User: What is the target, and where does the binder sit on it?

Model: The target is cleavage and polyadenylation specificity factor subunit 5, which helps process the 3′ ends of messenger RNA precursors. The site spans strands, loops and helices, mixing hydrophobic side chains with exposed backbone and charged groups.

User: The target sequence is: MREEFDKIGMRRTVEGVLIVHEHRLPHVLLLQLGTTFFKLPGGELNPGEDEVEGLKRLMTEILGRQDGVQQDWVIDDCIGNWWRPNFEPPQYPYIPAHITKPKEHKKLFLVQLQEKALFAVPKNYKLVAAPLFELYDNAPGYGPIISSLPQLLSRFNFIYN

The starting binder, a nanobody, is: QVQLVESGGGLVQPGGSLRLSCAASGSISSFINVGWYRQAPGEQRESVASMNINGGTWYADSVKGRFTISRDNAKNTVALQMNSLKPEDTAVYYCHALEERRRSVIEYWGQGTQVTVSS

Structure prediction before any mutation:
């Protein structure tokens, strides 16, 4: 990260909050690695790459359909911003005081899926659907970003029918 | 290249305690998951306990309340405190870790340490 920062500056990361509805409840799709680790699909943008087009590229690279049909991503609002102030793991939903050169900016985008697709997930990962109440107030289970999703999503009305 | 080395196995009576330790030859602070598996003779290797990078833990039902996993990033060690040991806990215990690189997942295994619970 340090050598990359010296060459191209702040890392730009985009992640998708993929919403599916099961039993008339919104669920977030997560990639599970091992027994206890979860992450959102996404990754780093290329220099100059558009955030939405980059997110579509990244999600297509990570979540191919088993039937070979190209997934048509519907990307809505940016719902969250996180910054890494130093070359260290901690990330914050704001730029901490006295930080003038954050090392990474992560943006979260709402993605709504209208149908279940058979995704071809990456090797060593499992795709799980977590209801919002399971994520709430559970940073040890999901980390600070994913556990904050229920609050970030509270301003949206999800249509059931 | 990180190597994992277990220690602390041995013979113990039922109801006794052991503490397993796993020393890493390099930094473990970035490992997304660390944990312990066990394998009894003639059985498949099974996950016993794990901890993610955020501190969240998972335990197999057969060991909940008796075993505790801990992680010390400063010392590059993972530990398993095993209390109220039973004969069915007899197995070779393996340290296990996962590291996520930008485009790959790297899996690390120790060589194992024998735990025997017998009178």
């Amino acid at each position: 990260m340090r050598e990359e920062f010296d060459k191209i500056g702040m890392r730009r990361t985009v992640e998708g909050v993929l919403i599916v509805h099961e039993h008339r409840l919104p669920h977030v799709l997560l990639l599970q690695l091992g027994t206890t680790f979860f992450k959102l699909p996404g990754g780093e943008l290329n220099p100059g790459e558009d955030e939405v087009e980059g997110l579509k590229r990244l999600m297509t690279e990570i979540l191919g359909r088993q039937d070979g049909v190209q997934q048509d991503w519907v990307i809505d609002d940016c719902i969250g911003n996180w910054w890494r102030p130093n070359f260290e793991p901690p990330q914050y939903p704001y730029i901490p005081a006295h930080i003038t050169k954050p090392k990474e900016h992560k943006k979260l985008f709402l993605v709504q899926l209208q149908e279940k697709a058979l995704f071809a997930v990456p090797k060593n990962y499992k795709l799980v659907a977590a209801p919002l109440f399971e994520l709430y107030d559970n940073a040890p289970g999901y980390g600070p970003i994913i556990s904050s999703l229920p609050q970030l999503l509270s301003r949206f009305n999800f249509i059931y029918n | 290249q990180v190597q994992l080395v277990e220690s602390g196995g041995g013979l113990v009576q039922p109801g006794g305690s052991l503490r397993l330790s796993c020393a890493a030859s390099g930094s473990i602070s970035s490992f997304i998951n660390v944990g312990w598996y066990r394998q009894a003779p003639g059985e498949q290797r099974e996950s016993v306990a794990s901890m993610n990078i955020n501190g969240g833990t998972w335990y197999a039902d057969s060991v909940k309340g008796r075993f505790t996993i801990s992680r010390d990033n400063a010392k590059n060690t993972v530990a398993l405190q095993m209390n109220s040991l039973k004969p069915e806990d007899t197995a070779v215990y393996y340290c296990h870790a996962l590291e996520e690189r930008r485009r790959s997942v790297i899996e690390y295994w120790g060589q194992g340490t024998q735990v025997t619970v017998s009178s």

Model: All structures and binding effects here are predicted from modelled interfaces, not measured. Numbering is sequential along each chain, with no antibody scheme. Each design modifies the best so far, called the template.

User: Would Ile32Tyr with Trp58Arg hurt the binder's grip on the target?

Model: Yes, the pair is predicted to weaken binding. In CDR1, Ile32 rests against target Leu33 and Phe37, whereas tyrosine keeps only Phe37. In CDR2, Arg58 retains tryptophan's contact with target Thr36, adds Phe38 and hydrogen-bonds to the Thr35 backbone. Lost hydrophobic packing may outweigh these gains, though either substitution could be responsible. The starting design remains the template.

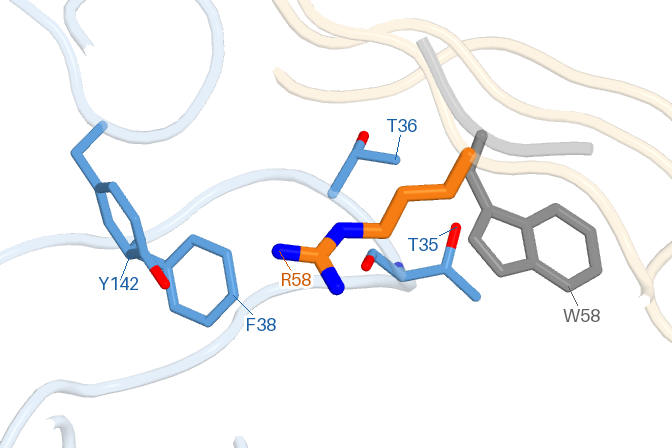
Trp58Arg is shown near target Thr35, Thr36 and Phe38, with the old side chain gray, the new one orange and target residues blue. These views use one predicted model apiece and draw its polar contacts as dashes; only those that persist from model to model count as bonds in the text.

User: Is Asn54Tyr an upgrade?

Model: Yes, a predicted upgrade. Asn54 in CDR2 touches target Pro140 and Gly143. Tyrosine keeps both and also reaches Phe37, Tyr142 and Pro144. Its broad ring probably suits these aromatic and proline surfaces, bridging a strand and a helical stretch. Tyr54 joins the template.

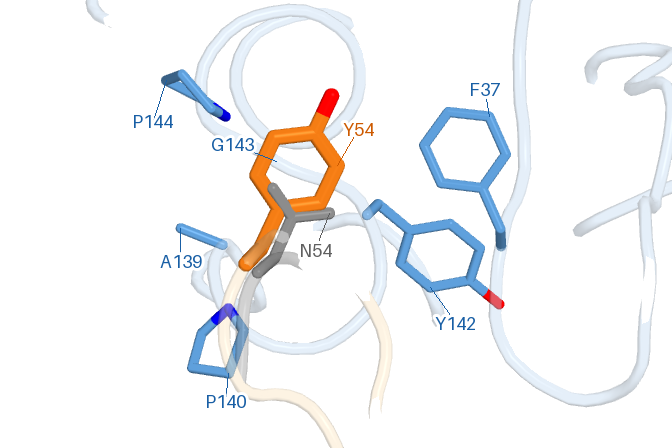
Asn54Tyr is shown with target Phe37, Pro140, Tyr142, Gly143 and Pro144.

User: Do Asn33Glu, Trp58Tyr and Arg103Phe make this a weaker binder?

Model: No, a stronger one in the model. Asn33 in CDR1 hydrogen-bonds to target Thr36. The longer glutamate keeps that bond, adds bonds to the Thr35 and Thr36 backbone, and lies against Gly34 and Thr35. In CDR3, Phe103 meets target Glu61 and Ile62, where arginine has no lasting partner. Binder position 58 keeps target Thr35 but loses Thr36, and binder Ser50 loses its bond to Thr35. All three substitutions carry forward, with the credit undivided.

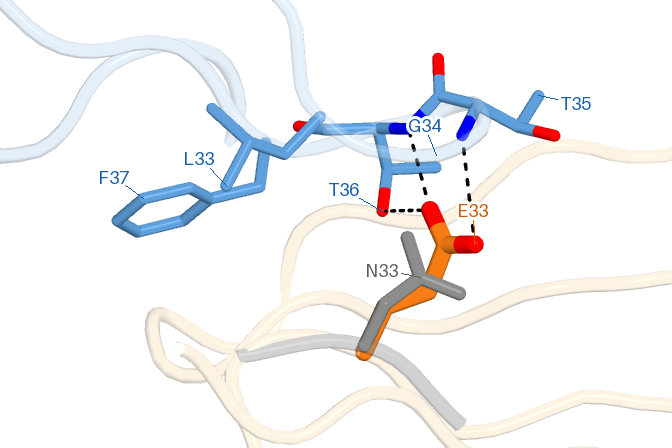
Asn33Glu is shown beside target Gly34, Thr35 and Thr36.

User: True or false: relative to the template, Leu98Ile with Phe103Pro would favor binding.

Model: False; predicted binding is about the same. Either side chain at binder position 98 only grazes target Leu33 and Gly34. Pro103 gives up packing against target Glu61 and Ile62 but gains a backbone hydrogen bond to Tyr125, while binder Glu33 and Ser50 gain bonds to target Thr35. These changes may cancel, and the template stays.

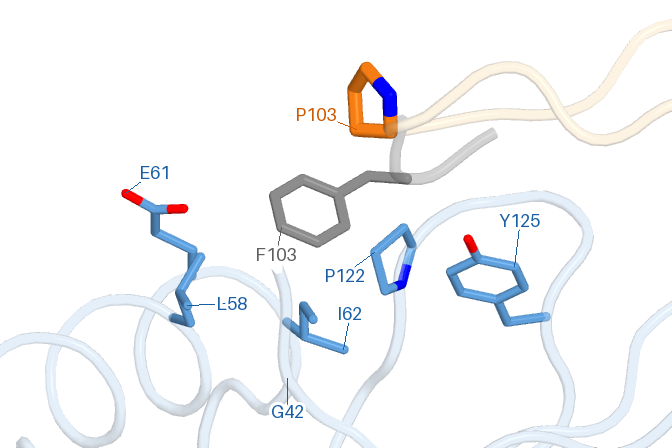
Phe103Pro is shown with target Glu61, Ile62 and Tyr125.

User: State whether Tyr54Lys is favorable or unfavorable for binding.

Model: Strongly unfavorable, by prediction. Lysine still touches target Phe37 and bonds to the Phe38 and Tyr142 backbone, but the ring's packing around Pro140 and Pro144 disappears. Binder Asn52 also loses its bond to target Pro140. New polar contacts apparently cannot replace the ring, so Tyr54 stays.

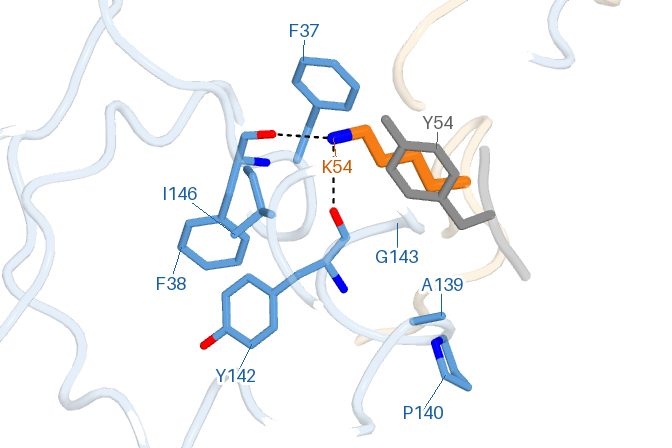
Tyr54Lys is shown with target Phe37, Phe38, Pro140 and Tyr142.

User: Describe how the Ser104Trp design binds compared with the template.

Model: It is expected to bind much as the template does. Ser104 bonds through its backbone to target Tyr125, while tryptophan finds no stable contact, and binder Phe103 leaves target Glu61 and Ile62. New bonds from binder Glu33 and Ser50 to target Thr35, and a salt bridge from binder Arg102 to target Glu4, may compensate. Ser104 is retained.

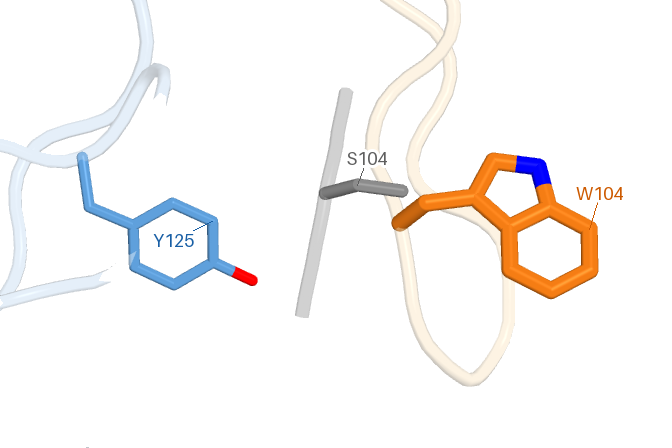
Ser104Trp is shown near target Tyr125.

User: Would Glu33Asp with Gly56Asn loosen the binder's hold?

Model: Yes, modelled binding falls sharply. Asp33 bonds to target Thr36 but loses glutamate's bonds to the loop backbone, plausibly because it is one carbon shorter. Asn56 touches target Pro140 and Gly141 instead of making glycine's backbone-to-backbone bond with Pro140. Binder Asn52 loses its bond there too. Either substitution could be costly, and neither is kept.

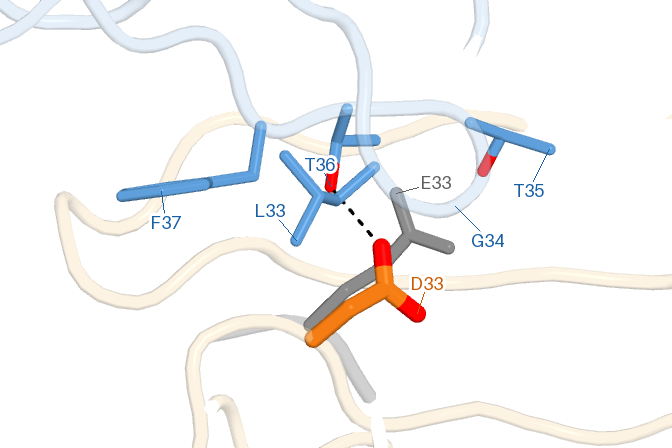
Glu33Asp is shown beside target Gly34, Thr35 and Thr36.

User: Is Thr57Asn an upgrade?

Model: No, more of a sidegrade in the predictions. Both side chains merely brush target Thr36, so there is probably little to gain or lose. The template is unchanged.

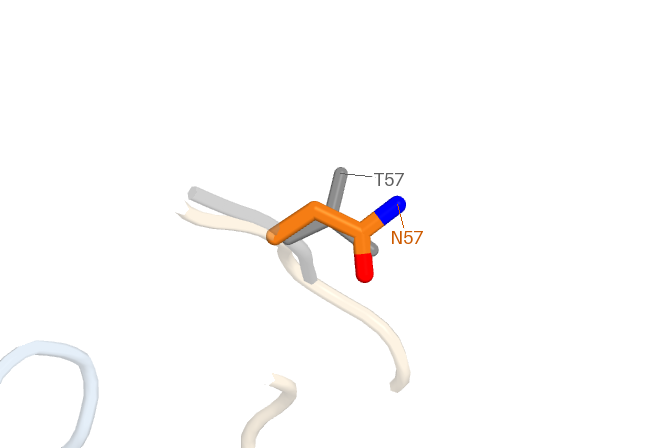
Thr57Asn is shown, with no target residue close enough to draw.

User: Does Tyr54Pro make this a weaker binder?

Model: Yes, it is predicted to be far weaker. The binder cannot be placed reliably, so its new contacts are unknown. Proline removes the aromatic ring spanning target Phe37 and Pro144, and its constrained backbone may distort CDR2. Tyr54 stays.

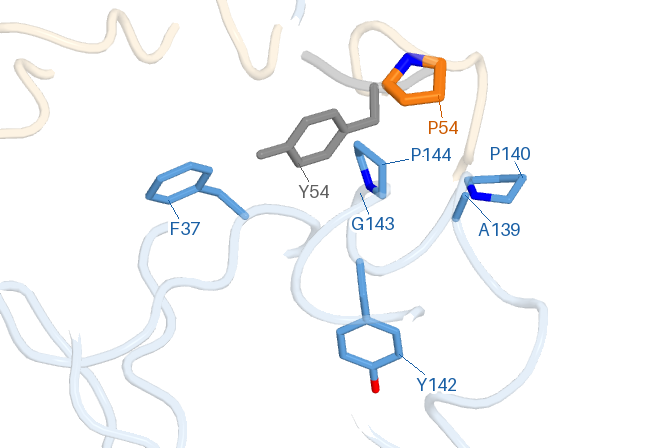
Tyr54Pro is shown with target Phe37, Pro140 and Pro144.

User: True or false: Glu33Tyr, Glu100Trp and Ser104Phe together would favor binding.

Model: False; they are predicted to disfavor it greatly. In the template, Glu33 bonds to target Thr35 and Thr36, Glu100 forms a salt bridge with target Lys39, and both Glu100 and Ser104 bond to target Tyr125. Bulky aromatics cannot reproduce the carboxylate chemistry, but no dependable pose emerges, so the cause is uncertain. None is adopted.

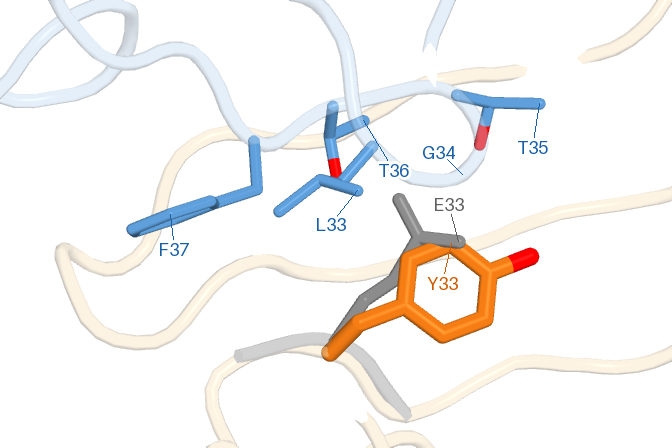
Glu33Tyr is shown beside target Gly34, Thr35 and Thr36.

User: State whether Ile32Val with Leu98Ile is favorable or unfavorable.

Model: Favorable, as computed. The smaller Val32 keeps target Phe37 but releases Leu33, and binder Ile98 now settles against that leucine, which Leu98 only skims. Binder Glu33 and Ser50 gain bonds to target Thr35. This suggests better repacking, even though binder Arg101 nears the like-charged target Arg11. Neither substitution appears alone, so neither takes sole credit. Both enter the template.

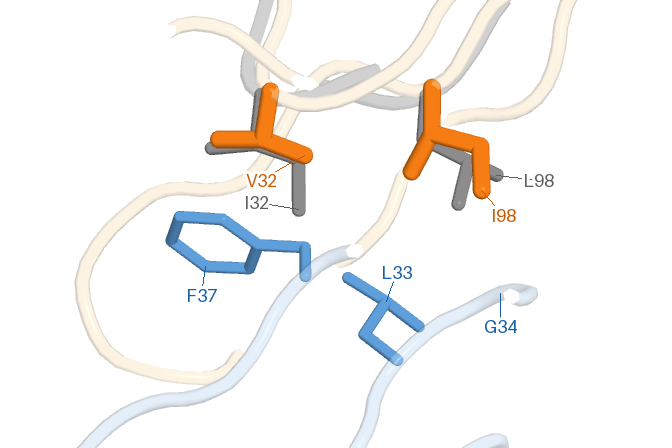
Ile32Val and Leu98Ile are shown with target Leu33, Gly34 and Phe37.

User: Would Glu33Thr with Val105Phe hurt the binder's grip?

Model: Yes, severely, according to the model. Thr33 hardly reaches the target and loses glutamate's bonds to Thr35 and Thr36. In CDR3, Phe105 keeps valine's contact with target Leu33 but trades Tyr125 for Asn124. The missing hydrogen bonds are a plausible cause, though phenylalanine may contribute. The template stands.

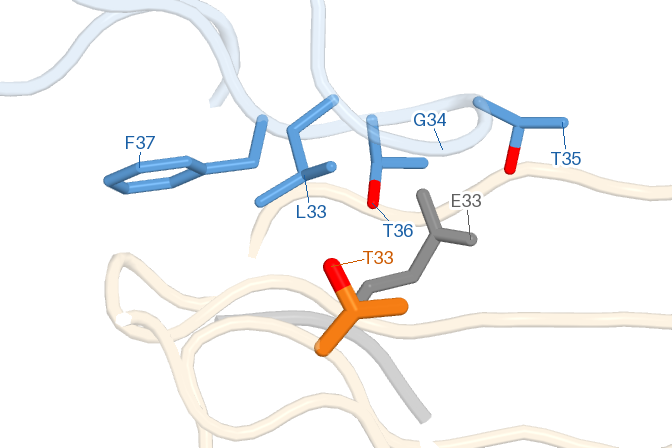
Glu33Thr is shown with target Leu33, Thr35, Thr36 and Phe37.

User: Is Ile53Arg with Tyr54Lys an upgrade?

Model: No, a large predicted downgrade. Ile53 leans on target Phe37, whereas arginine has no consistent partner. Of tyrosine's target contacts, Lys54 keeps only Gly143. Two flexible, positive side chains seem poorly matched to this largely nonpolar patch, and both are dropped.

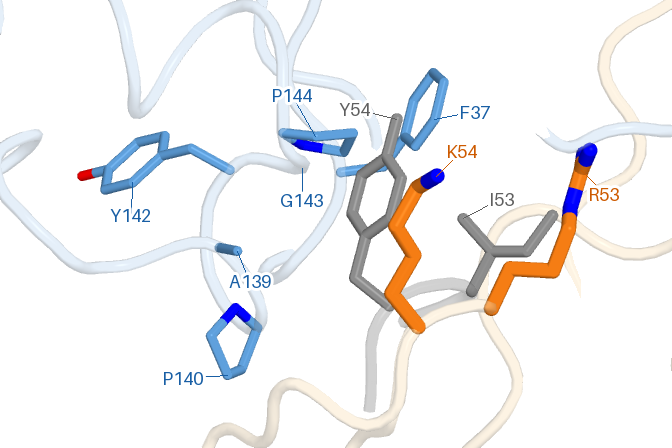
Ile53Arg and Tyr54Lys are shown with target Phe37, Pro140 and Gly143.

User: Do Ser50Lys, Asn52Tyr and Tyr54Arg make this a weaker binder?

Model: Yes, much weaker by prediction. In the template, Ser50 bonds to target Thr35, Asn52 bonds to the backbone of target Thr36, Pro140 and Gly141, and Tyr54 supplies broad packing. Larger residues at 50 and 52 may crowd this network just as the ring at 54 is lost, but there is no trustworthy pose to check. The template holds.

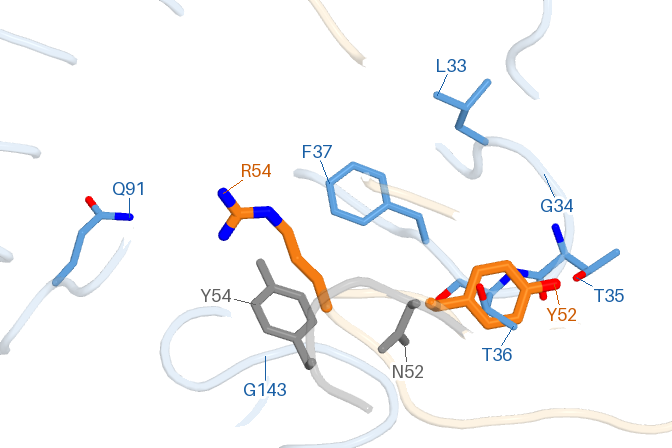
Tyr54Arg and Asn52Tyr are laid onto the earlier design's pose, near target Thr35, Thr36, Phe37 and Gly143.

User: True or false: Tyr54Phe would favor binding.

Model: False; computed binding is essentially unaffected. Phenylalanine covers the same target residues: Phe37, Pro140, Tyr142, Gly143 and Pro144. This implies that the ring matters and the hydroxyl adds little. The template keeps tyrosine.

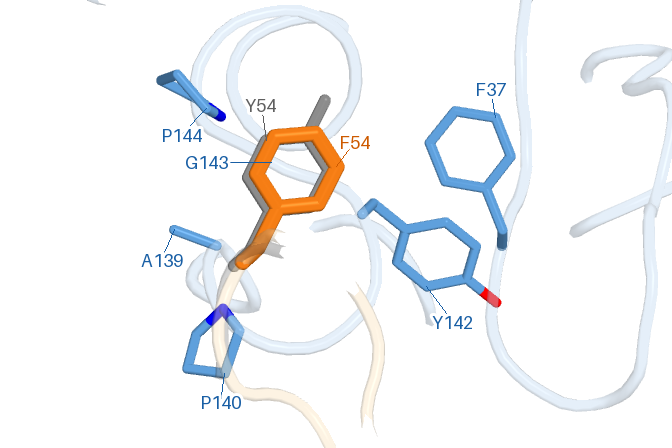
Tyr54Phe is shown with target Phe37, Pro140, Tyr142 and Pro144.

User: State whether combining Tyr54Ile, Tyr58Asp and Val105Ala is favorable or unfavorable.

Model: Unfavorable in the model. Ile54 only grazes target Ala139, Pro140 and Gly143, Asp58 loses tyrosine's packing against target Thr35, and Ala105 keeps target Leu33 but not Tyr125. Binder Ile53 also leaves target Phe37. All three side chains shrink, so the loss may be spread among them. None carries forward.

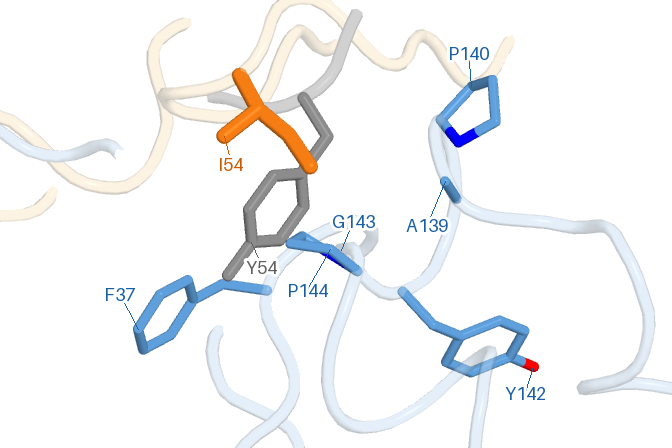
Tyr54Ile is shown with target Phe37, Ala139, Pro140 and Gly143.

User: Describe how the design with Tyr54Phe and Gly55Asp binds compared with the template.

Model: It is predicted to bind about equally well. Phe54 again preserves the ring's contacts, and Asp55, like glycine, only brushes target Pro140. Binder Asn52 loses a backbone bond to target Thr36, with no evident net cost. The template is unchanged.

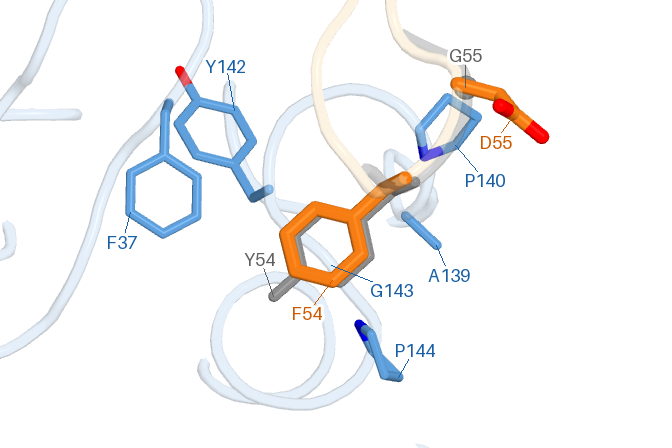
Tyr54Phe and Gly55Asp are shown with target Phe37, Pro140 and Pro144.

User: Would Glu33Ala with Gly56His hurt the binder's grip?

Model: Yes, predicted binding drops steeply. Alanine's methyl group cannot make glutamate's bonds to target Thr35 and Thr36. His56 lies against target Pro140 and Gly141 but lacks glycine's backbone bond, and binder Glu100 loses contact with target Leu33 and its bond to Tyr125. The two substitutions' effects cannot be separated, and neither is kept.

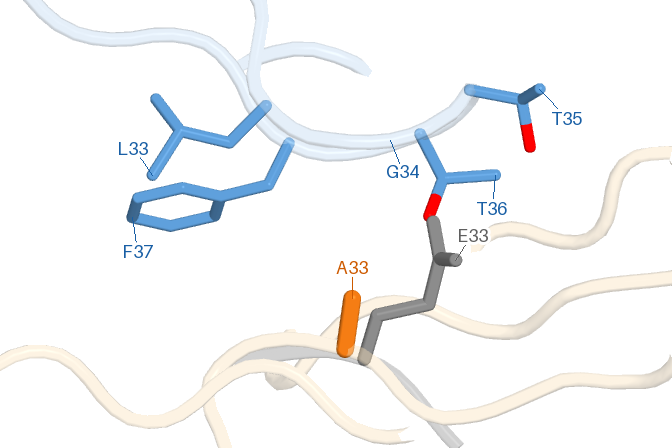
Glu33Ala is shown beside target Thr35, Thr36 and Phe37.

User: Which design is best overall?

Model: The one carrying Ile32Val, Asn33Glu, Asn54Tyr, Trp58Tyr, Leu98Ile and Arg103Phe. It is predicted to bind far better than the start, with a confidently modelled interface.

Its sequence is: QVQLVESGGGLVQPGGSLRLSCAASGSISSFVEVGWYRQAPGEQRESVASMNIYGGTYYADSVKGRFTISRDNAKNTVALQMNSLKPEDTAVYYCHAIEERRFSVIEYWGQGTQVTVSS

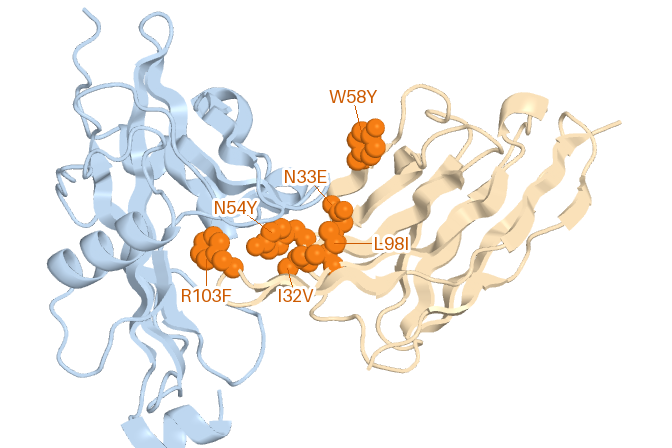
The whole final complex is shown with the target pale blue, the binder pale orange and side chains that differ from the start as orange spheres.

User: What does this target want from a binder?

Model: Most clearly, the predictions favor an aromatic ring, tyrosine or phenylalanine, at binder position 54, between target Phe37 and the stretch from Pro140 to Pro144. They also favor hydrogen bonds to exposed target backbone, made by a long Glu33, a compact Asn52 and the backbone of Gly56, although those positions change only alongside others.

Around this core, the best design uses hydrophobic side chains: Val32 and Ile53 on target Phe37, Ile98 and Val105 on target Leu33, and Phe103 against target Leu31, Ile62, Pro122 and Tyr125. Binder Glu100 pairs with target Lys39, and binder Arg102 with target Glu4 and Glu44.

Binder positions 55, 57 and 104 appear to tolerate some change without benefit. The predictions argue against positive charge or proline at 54 and, less directly, against replacing Glu33 or adding bulk at 52 and 56.